Researcher: The surface this nanobody covers on the abasic site processing protein combines exposed strands with neighbouring loops.

The target sequence is MPGRLFLTAPIPALAAELGVPAAGLADEPPRANIAPGQQIVTLTEAGLVPMRWGIVPVGRVNARGRPVMEMLVNARSETVFDKSAFAGTGRAVVPVNGWYEWTGEKRRKTAWRIAPVGGGFLYFAAITDLWQAPGGMQVAQVATLTCPPNGDVGPVHHRMGVLLARKDIQTWLTSGEEAVRPLMRPWPDGRLQVTQAGDVDWSAP

The starting binder is QVQLVESGGALVQPGGSLRLSCAASGFTISGMIVRWYRQAPGKEREWVAGMSPDGSYTSYEDSVKGRFTISRDDARNTVYLQMNSLKPEDTAVYYCNVSGKEPYWGQGTQVTVSS

Predicted starting complex, target first:
């Protein structure tokens, strides 16, 4: 499942492809190593906005009666509309150039870069929520959705992100749950290139 | 020179079997992803089977599941596709793909299933 992303293209190029303004994100630097808990570029009905990658589920408490603060970076598409933890979430899209997965033993892990054949963007289906922190501060949160892998991804991981075709983005953002359920399926085989990622500095931001 | 060469394609009758081989030279397939694709005339190339770098995971396109088996022999630097219970719709050029830092492709081998 996606746990590390990259978006290295200029945001104005992404915005042009999506037909939306770049807004306050136009000067975002290329990001080769996007990690959980970081602010990420997110598409909503209101346009491109930054959101924290990771949702704190609503209404969960620990044994002391305090809210659970643990983030969920992904939600399983098979159950997302059925779980009370995600009740009241909105829908969003997380645009990327691709993501990374790892194989192998702890001492000899191989990183794999997953990107579209021919370059360009991928569009993760996502859910959003607005979390009320102590003191009244609001945090916009996003989690990507996952599904079983296709033939491109299966060799390196048992889950993949739900990817949307550009033409389906408006339906994903605006339509009811029944209309969007068919979109939560593995991306067609042969559209993703999976190659070893030996050139990424994992210690860099 | 980096090269993948498929072999074993033939004309067979429906219900027959074939074993395709894909020999790599100029690089080592160990630690790389291996896949088979096929392309029928006038159609787009489609994925058929894939295997993880360590060989522990395999997956198949639905129409070949249970009939085809992908395997690898890293010591011989070769990928295989065992094809059983062949059907006319399996007729295509079959391509080997191996992915490391970059993807490598073979030139293809023709499989024809006809009575």

Modeller: The structures and binding effects discussed here are predictions, not experimental findings. Numbering runs sequentially along each chain, without an antibody scheme. Mutations are always in the binder, and each variant is compared with the working design, the best so far.

Researcher: What do M32Y, G55S and E102G do together?

Modeller: M32 in CDR1 grazes target W112 and Q196, G55 in CDR2 has no lasting contact, and E102 in CDR3 brushes target T195. The variant ranks far worse. It has no reliable pose, so contacts cannot identify the cause.

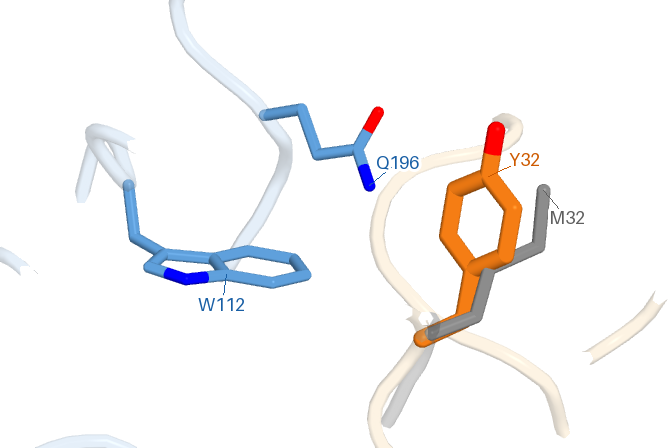
M32Y overlaid on the earlier pose, with the old side chain gray, the new one orange, and target W112 and Q196 blue. These views use one predicted model apiece and draw its polar contacts as dashes; only those that persist from model to model count as bonds in the text.

Researcher: And Y57D, G100L and K101R?

Modeller: Y57 in CDR2 rests against target G154 and P155. In CDR3, G100 makes a backbone-to-backbone hydrogen bond with target Q196, and K101 skims target T195 and Q196. The calculation strongly disfavors this set. No dependable pose emerges, perhaps because leucine crowds that backbone pairing, though the effects are inseparable.

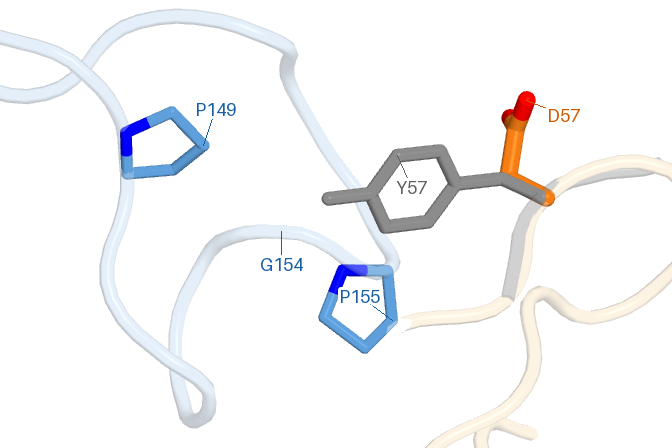
Y57D overlaid on the earlier pose, near target G154 and P155.

Researcher: What about R35Q, S52T and Y57F?

Modeller: R35 in CDR1 lies against target D152 and hydrogen-bonds to its backbone, while S52 in CDR2 and Y57 both meet target P155. This variant scores far below the working design. Its placement is uncertain; the shorter glutamine may miss the loop, but any of the three could be responsible.

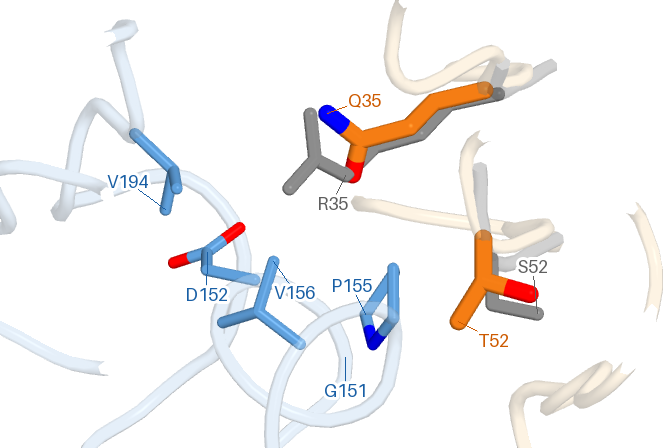
R35Q and S52T with target D152 and P155.

Researcher: What does I33Y do alone?

Modeller: I33 in CDR1 nestles among target W112, P155, V156 and V194. With tyrosine, the nanobody is predicted to bind far worse. It finds no settled pose, suggesting that this hydrophobic patch cannot accommodate a large ring with a polar tip.

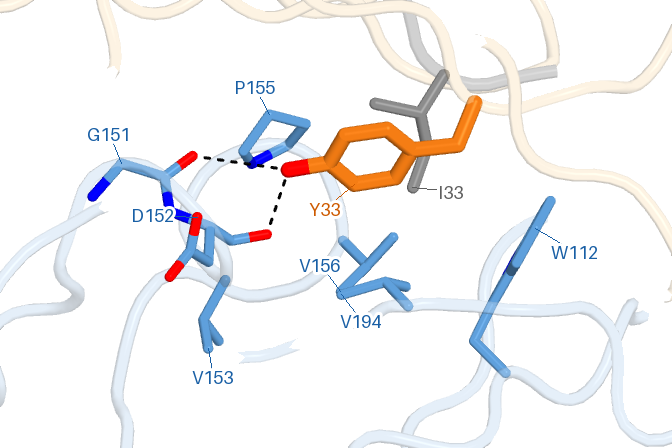
I33Y among target W112, P155, V156 and V194.

Researcher: And S52K?

Modeller: The small serine sits against target P155. The modelled interface deteriorates sharply. No trustworthy pose remains, probably because a long, charged lysine fits poorly against the proline ring.

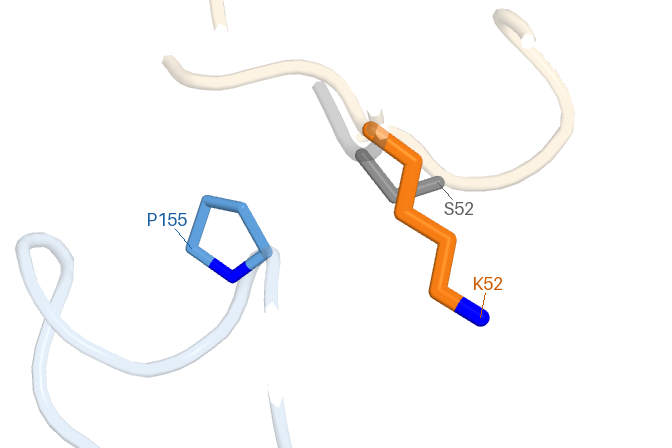
S52K beside target P155.

Researcher: How do M32F, K101Y and P103H fare?

Modeller: M32 and K101 touch the target only lightly, while P103 in CDR3 leans on target Q193. The variant ranks far worse. It cannot be placed reliably; added bulk or the loss of proline's rigidity might reshape the binder's loops.

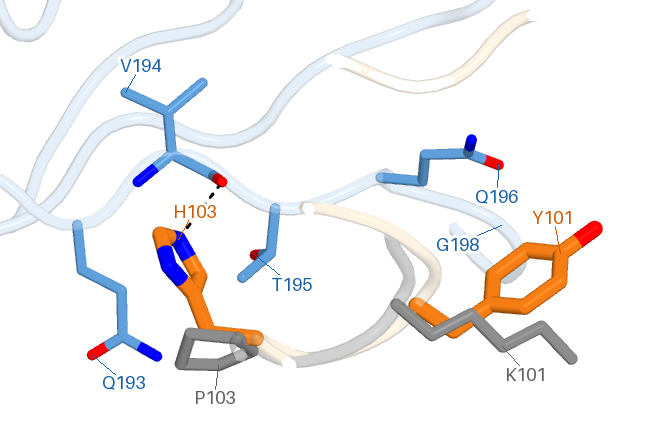
P103H and K101Y near target Q193, T195 and Q196.

Researcher: What about S30K, G31D and M32Y, all in CDR1?

Modeller: S30 has no persistent contact, G31 hydrogen-bonds through its backbone to target Q196, and M32 grazes target W112 and Q196. The combination is heavily disfavored. Its pose is unresolved. Glycine allows backbone shapes that other residues resist, so replacing G31 might disturb that bond.

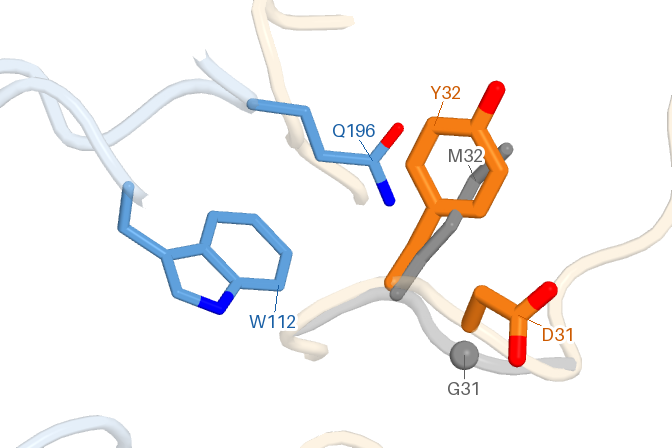
G31D and M32Y overlaid on the earlier pose, near target W112 and Q196.

Researcher: And Y57L alone?

Modeller: The tyrosine covers target G154 and P155. Leucine scores above it and enters the working design. The new side chain only brushes target G154, so the contacts do not explain the gain.

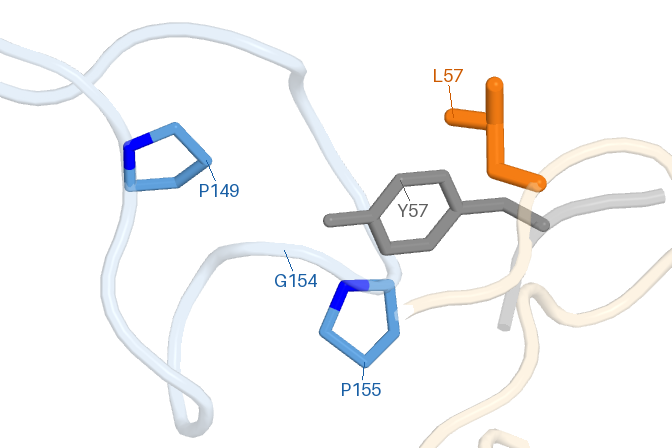
Y57L near target P149, G154 and P155.

Researcher: What does S99T do?

Modeller: S99 in CDR3 lightly touches target W112 and V194. The modelled interface improves, and threonine is carried forward. It keeps those light contacts and also reaches target T195, while binder K101 settles against target Q196. The extra methyl group may steady CDR3 along this strand, since branching near the backbone suits extended conformations.

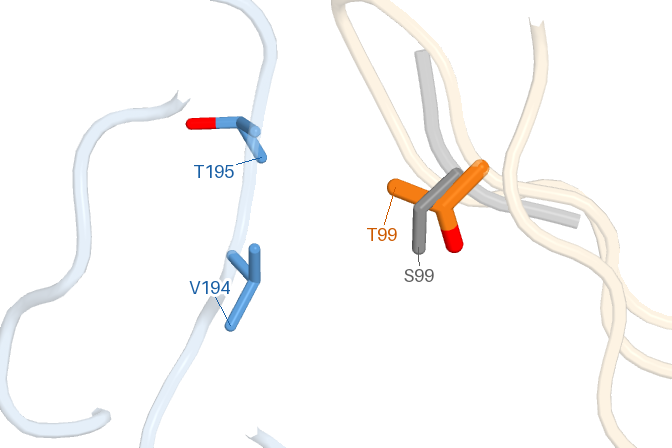
S99T beside target V194 and T195.

Researcher: And T99L at the same position?

Modeller: T99 skims target W112, V194 and T195. Leucine ranks far worse. No convincing pose results, which suggests there is room for threonine's methyl group but not for a longer side chain.

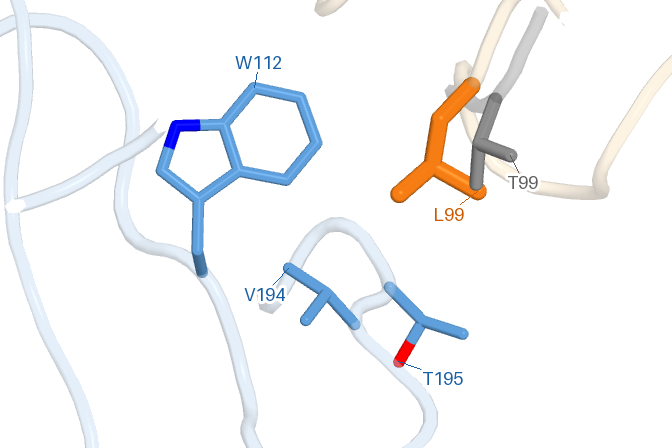
T99L with target W112, V194 and T195.

Researcher: How about G31W, S59T and G100L?

Modeller: Both glycines hydrogen-bond through their backbones to target Q196, and S59 in CDR2 grazes target G154. This variant is predicted to bind much worse. Its position is uncertain; bulky replacements plausibly obstruct both bonds, although no mutation is isolated.

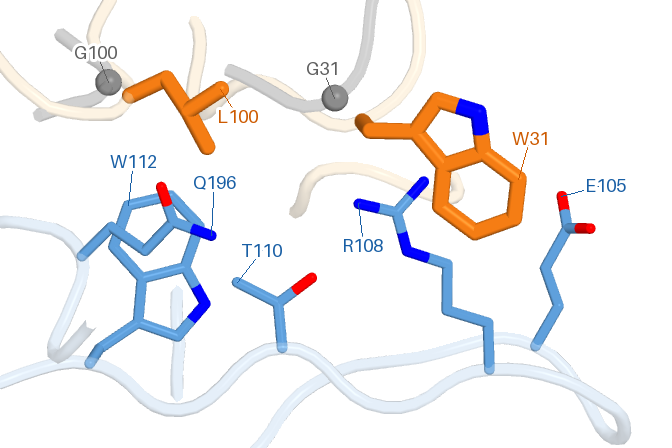
G100L and G31W near target T110, W112 and Q196.

Researcher: What happens with R35K?

Modeller: In the working design, R35 hydrogen-bonds to the backbones of target G151 and D152 and lies against the latter residue. Lysine scores below arginine. It loses those bonds and merely brushes target G151, D152 and P155, so positive charge alone seems insufficient to hold this loop.

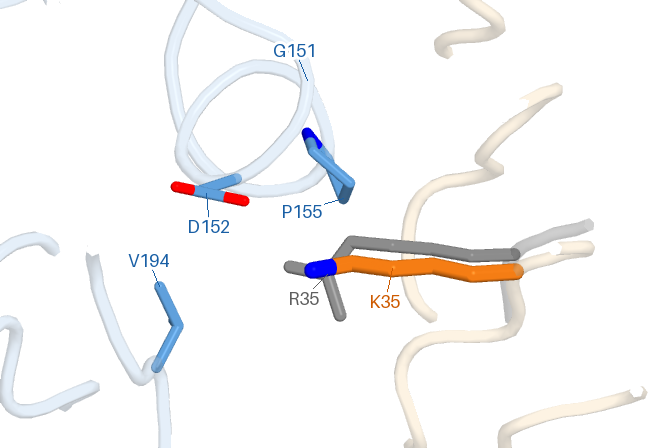
R35K beside target G151, D152 and P155.

Researcher: And I33L, S52W and G100Y?

Modeller: I33 occupies the hydrophobic patch, S52 meets target P155, and G100 pairs with target Q196. The modelled interface deteriorates severely. There is no reliable pose; two large rings replacing small residues could cause crowding, and leucine may contribute too.

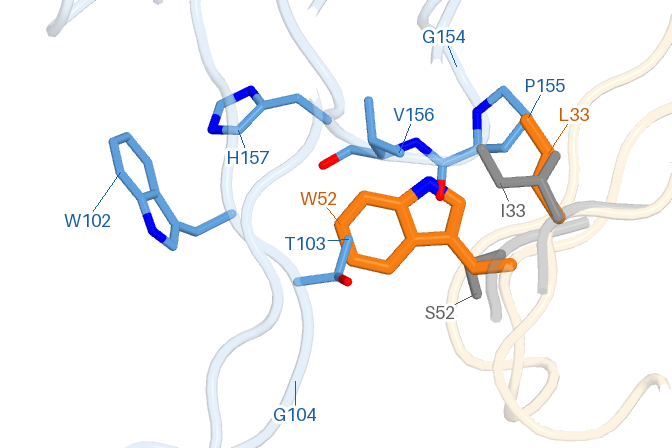
S52W and I33L overlaid on the earlier pose, near target G154, P155 and V156.

Researcher: What does S52K do now that L57 and T99 are present?

Modeller: S52 still rests on target P155. Lysine is again strongly disfavored. The pose is unresolved in both backgrounds, which points to a local problem of size or charge.

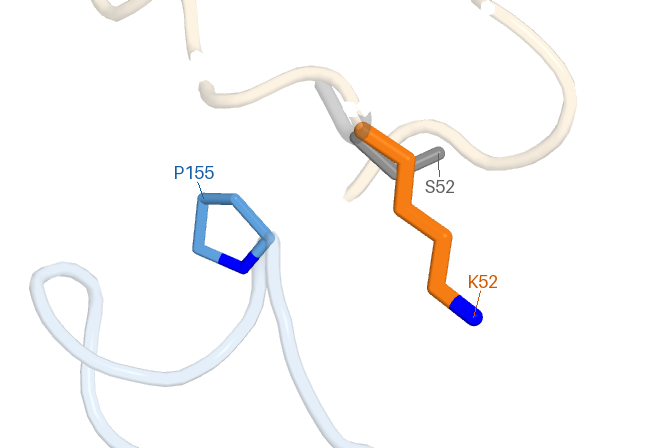
S52K next to target P155.

Researcher: And I33L by itself?

Modeller: I33 contacts target W112, P155, V156 and V194. Its isomer scores far below it. Leucine meets the same residues, but binder R35 loses its bond to target G151 and its close contact with target D152, and binder S52 loses its fit against target P155. Moving the branch point apparently shifts how the nanobody sits on that loop.

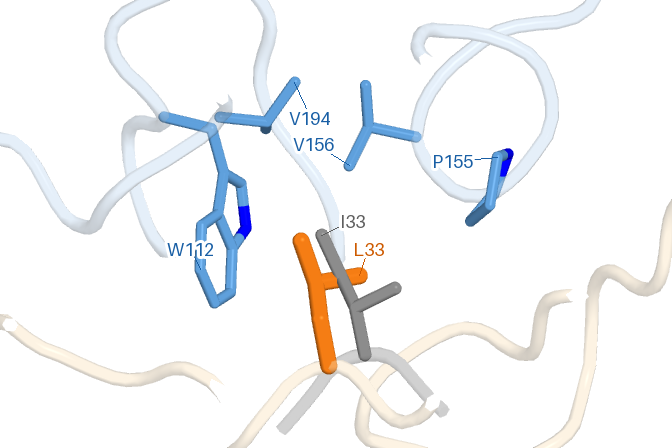
I33L among target W112, P155, V156 and V194.

Researcher: What about G100T?

Modeller: G100 pairs its backbone with that of target Q196. The variant ranks far worse. It lacks a dependable pose, and here the glycine replacement stands alone. The pairing probably needs glycine's compactness or flexibility, consistent with the variants carrying leucine or tyrosine there.

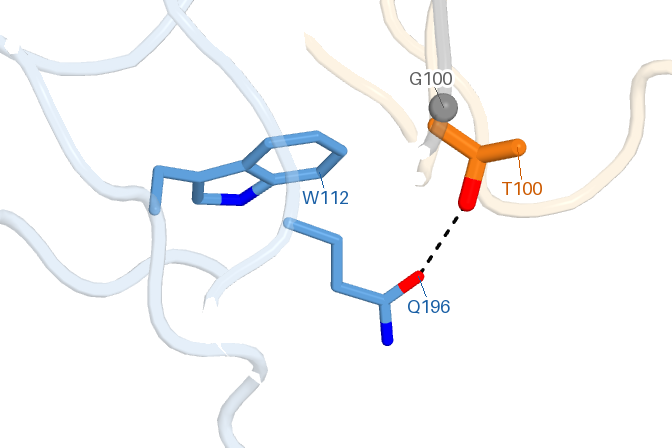
G100T near target W112 and Q196.

Researcher: And K101R?

Modeller: K101 lies against target Q196. The variant scores about level with the working design, so lysine stays. Arginine makes the same contact, suggesting that either long, positive side chain serves.

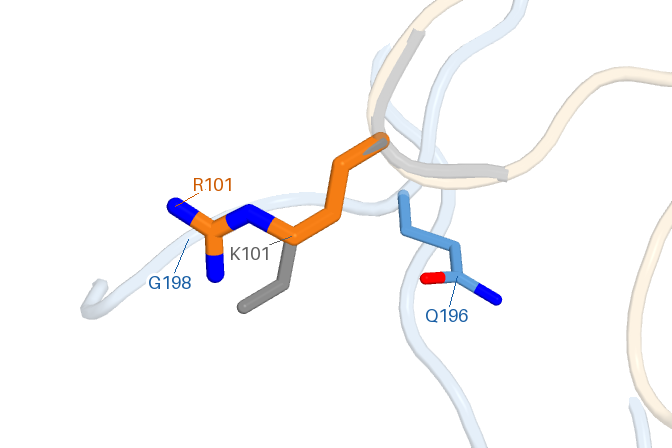
K101R beside target Q196 and G198.

Researcher: What do R35Y, L57Y and E102D do together?

Modeller: R35 bonds to the backbones of target G151 and D152, L57 grazes target G154 and P155, and E102 has no lasting contact. The variant is predicted to bind better and becomes the working design. Y35 hydrogen-bonds to the backbone of target D152 and rests against both that residue and target P155. Y57 again covers target G154 and P155, D102 makes no stable contact, and binder K101 loses its close contact with target Q196. Tyrosine at 35 may help by combining a hydrogen bond with a ring against proline, but no single mutation can take the credit.

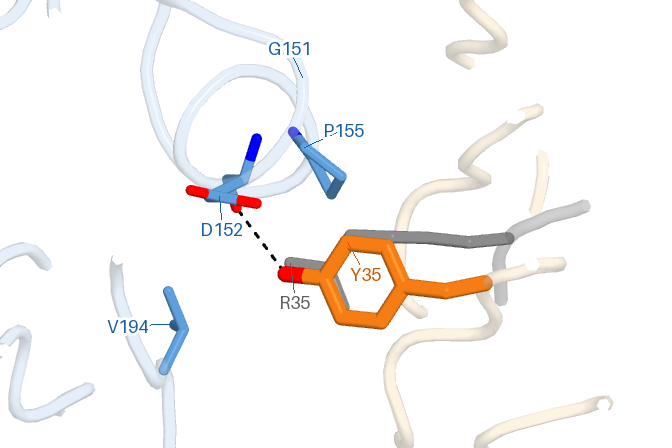
R35Y with target G151, D152, P155 and V194.

Researcher: Which design is best overall?

Modeller: That last variant, which ranks far better than the start. It carries R35Y, S99T and E102D, with position 57 back to its original tyrosine.

Its sequence is QVQLVESGGALVQPGGSLRLSCAASGFTISGMIVYWYRQAPGKEREWVAGMSPDGSYTSYEDSVKGRFTISRDDARNTVYLQMNSLKPEDTAVYYCNVTGKDPYWGQGTQVTVSS

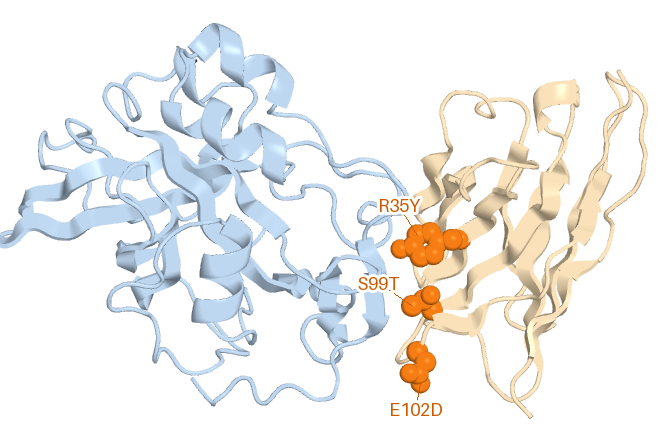
The final complex, with the target pale blue, the binder pale orange and side chains that differ from the start as orange spheres.

Researcher: What does this target want from a binder?

Modeller: The predictions favor isoleucine at binder position 33, fitted against target W112, P155, V156 and V194. They favor glycine at 100 for backbone pairing with target Q196, and probably at 31, although that position changes only in combinations. Threonine suits position 99, where it ends up against target T195.

On the loop side, the favored designs hydrogen-bond from position 35 to the backbone of target D152, through arginine or tyrosine, and keep a small serine at 52 against target P155. Position 57 accepts leucine or tyrosine. Binder W47 against target G151 and D189, and binder P53 against target W112, complete the interface, though no variant probes them.

The calculations disfavor leucine or tyrosine at 33, lysine at 35 or 52, leucine at 99 and every replacement tried at 100. Even a conservative swap can be costly where the modelled fit depends on exact shape.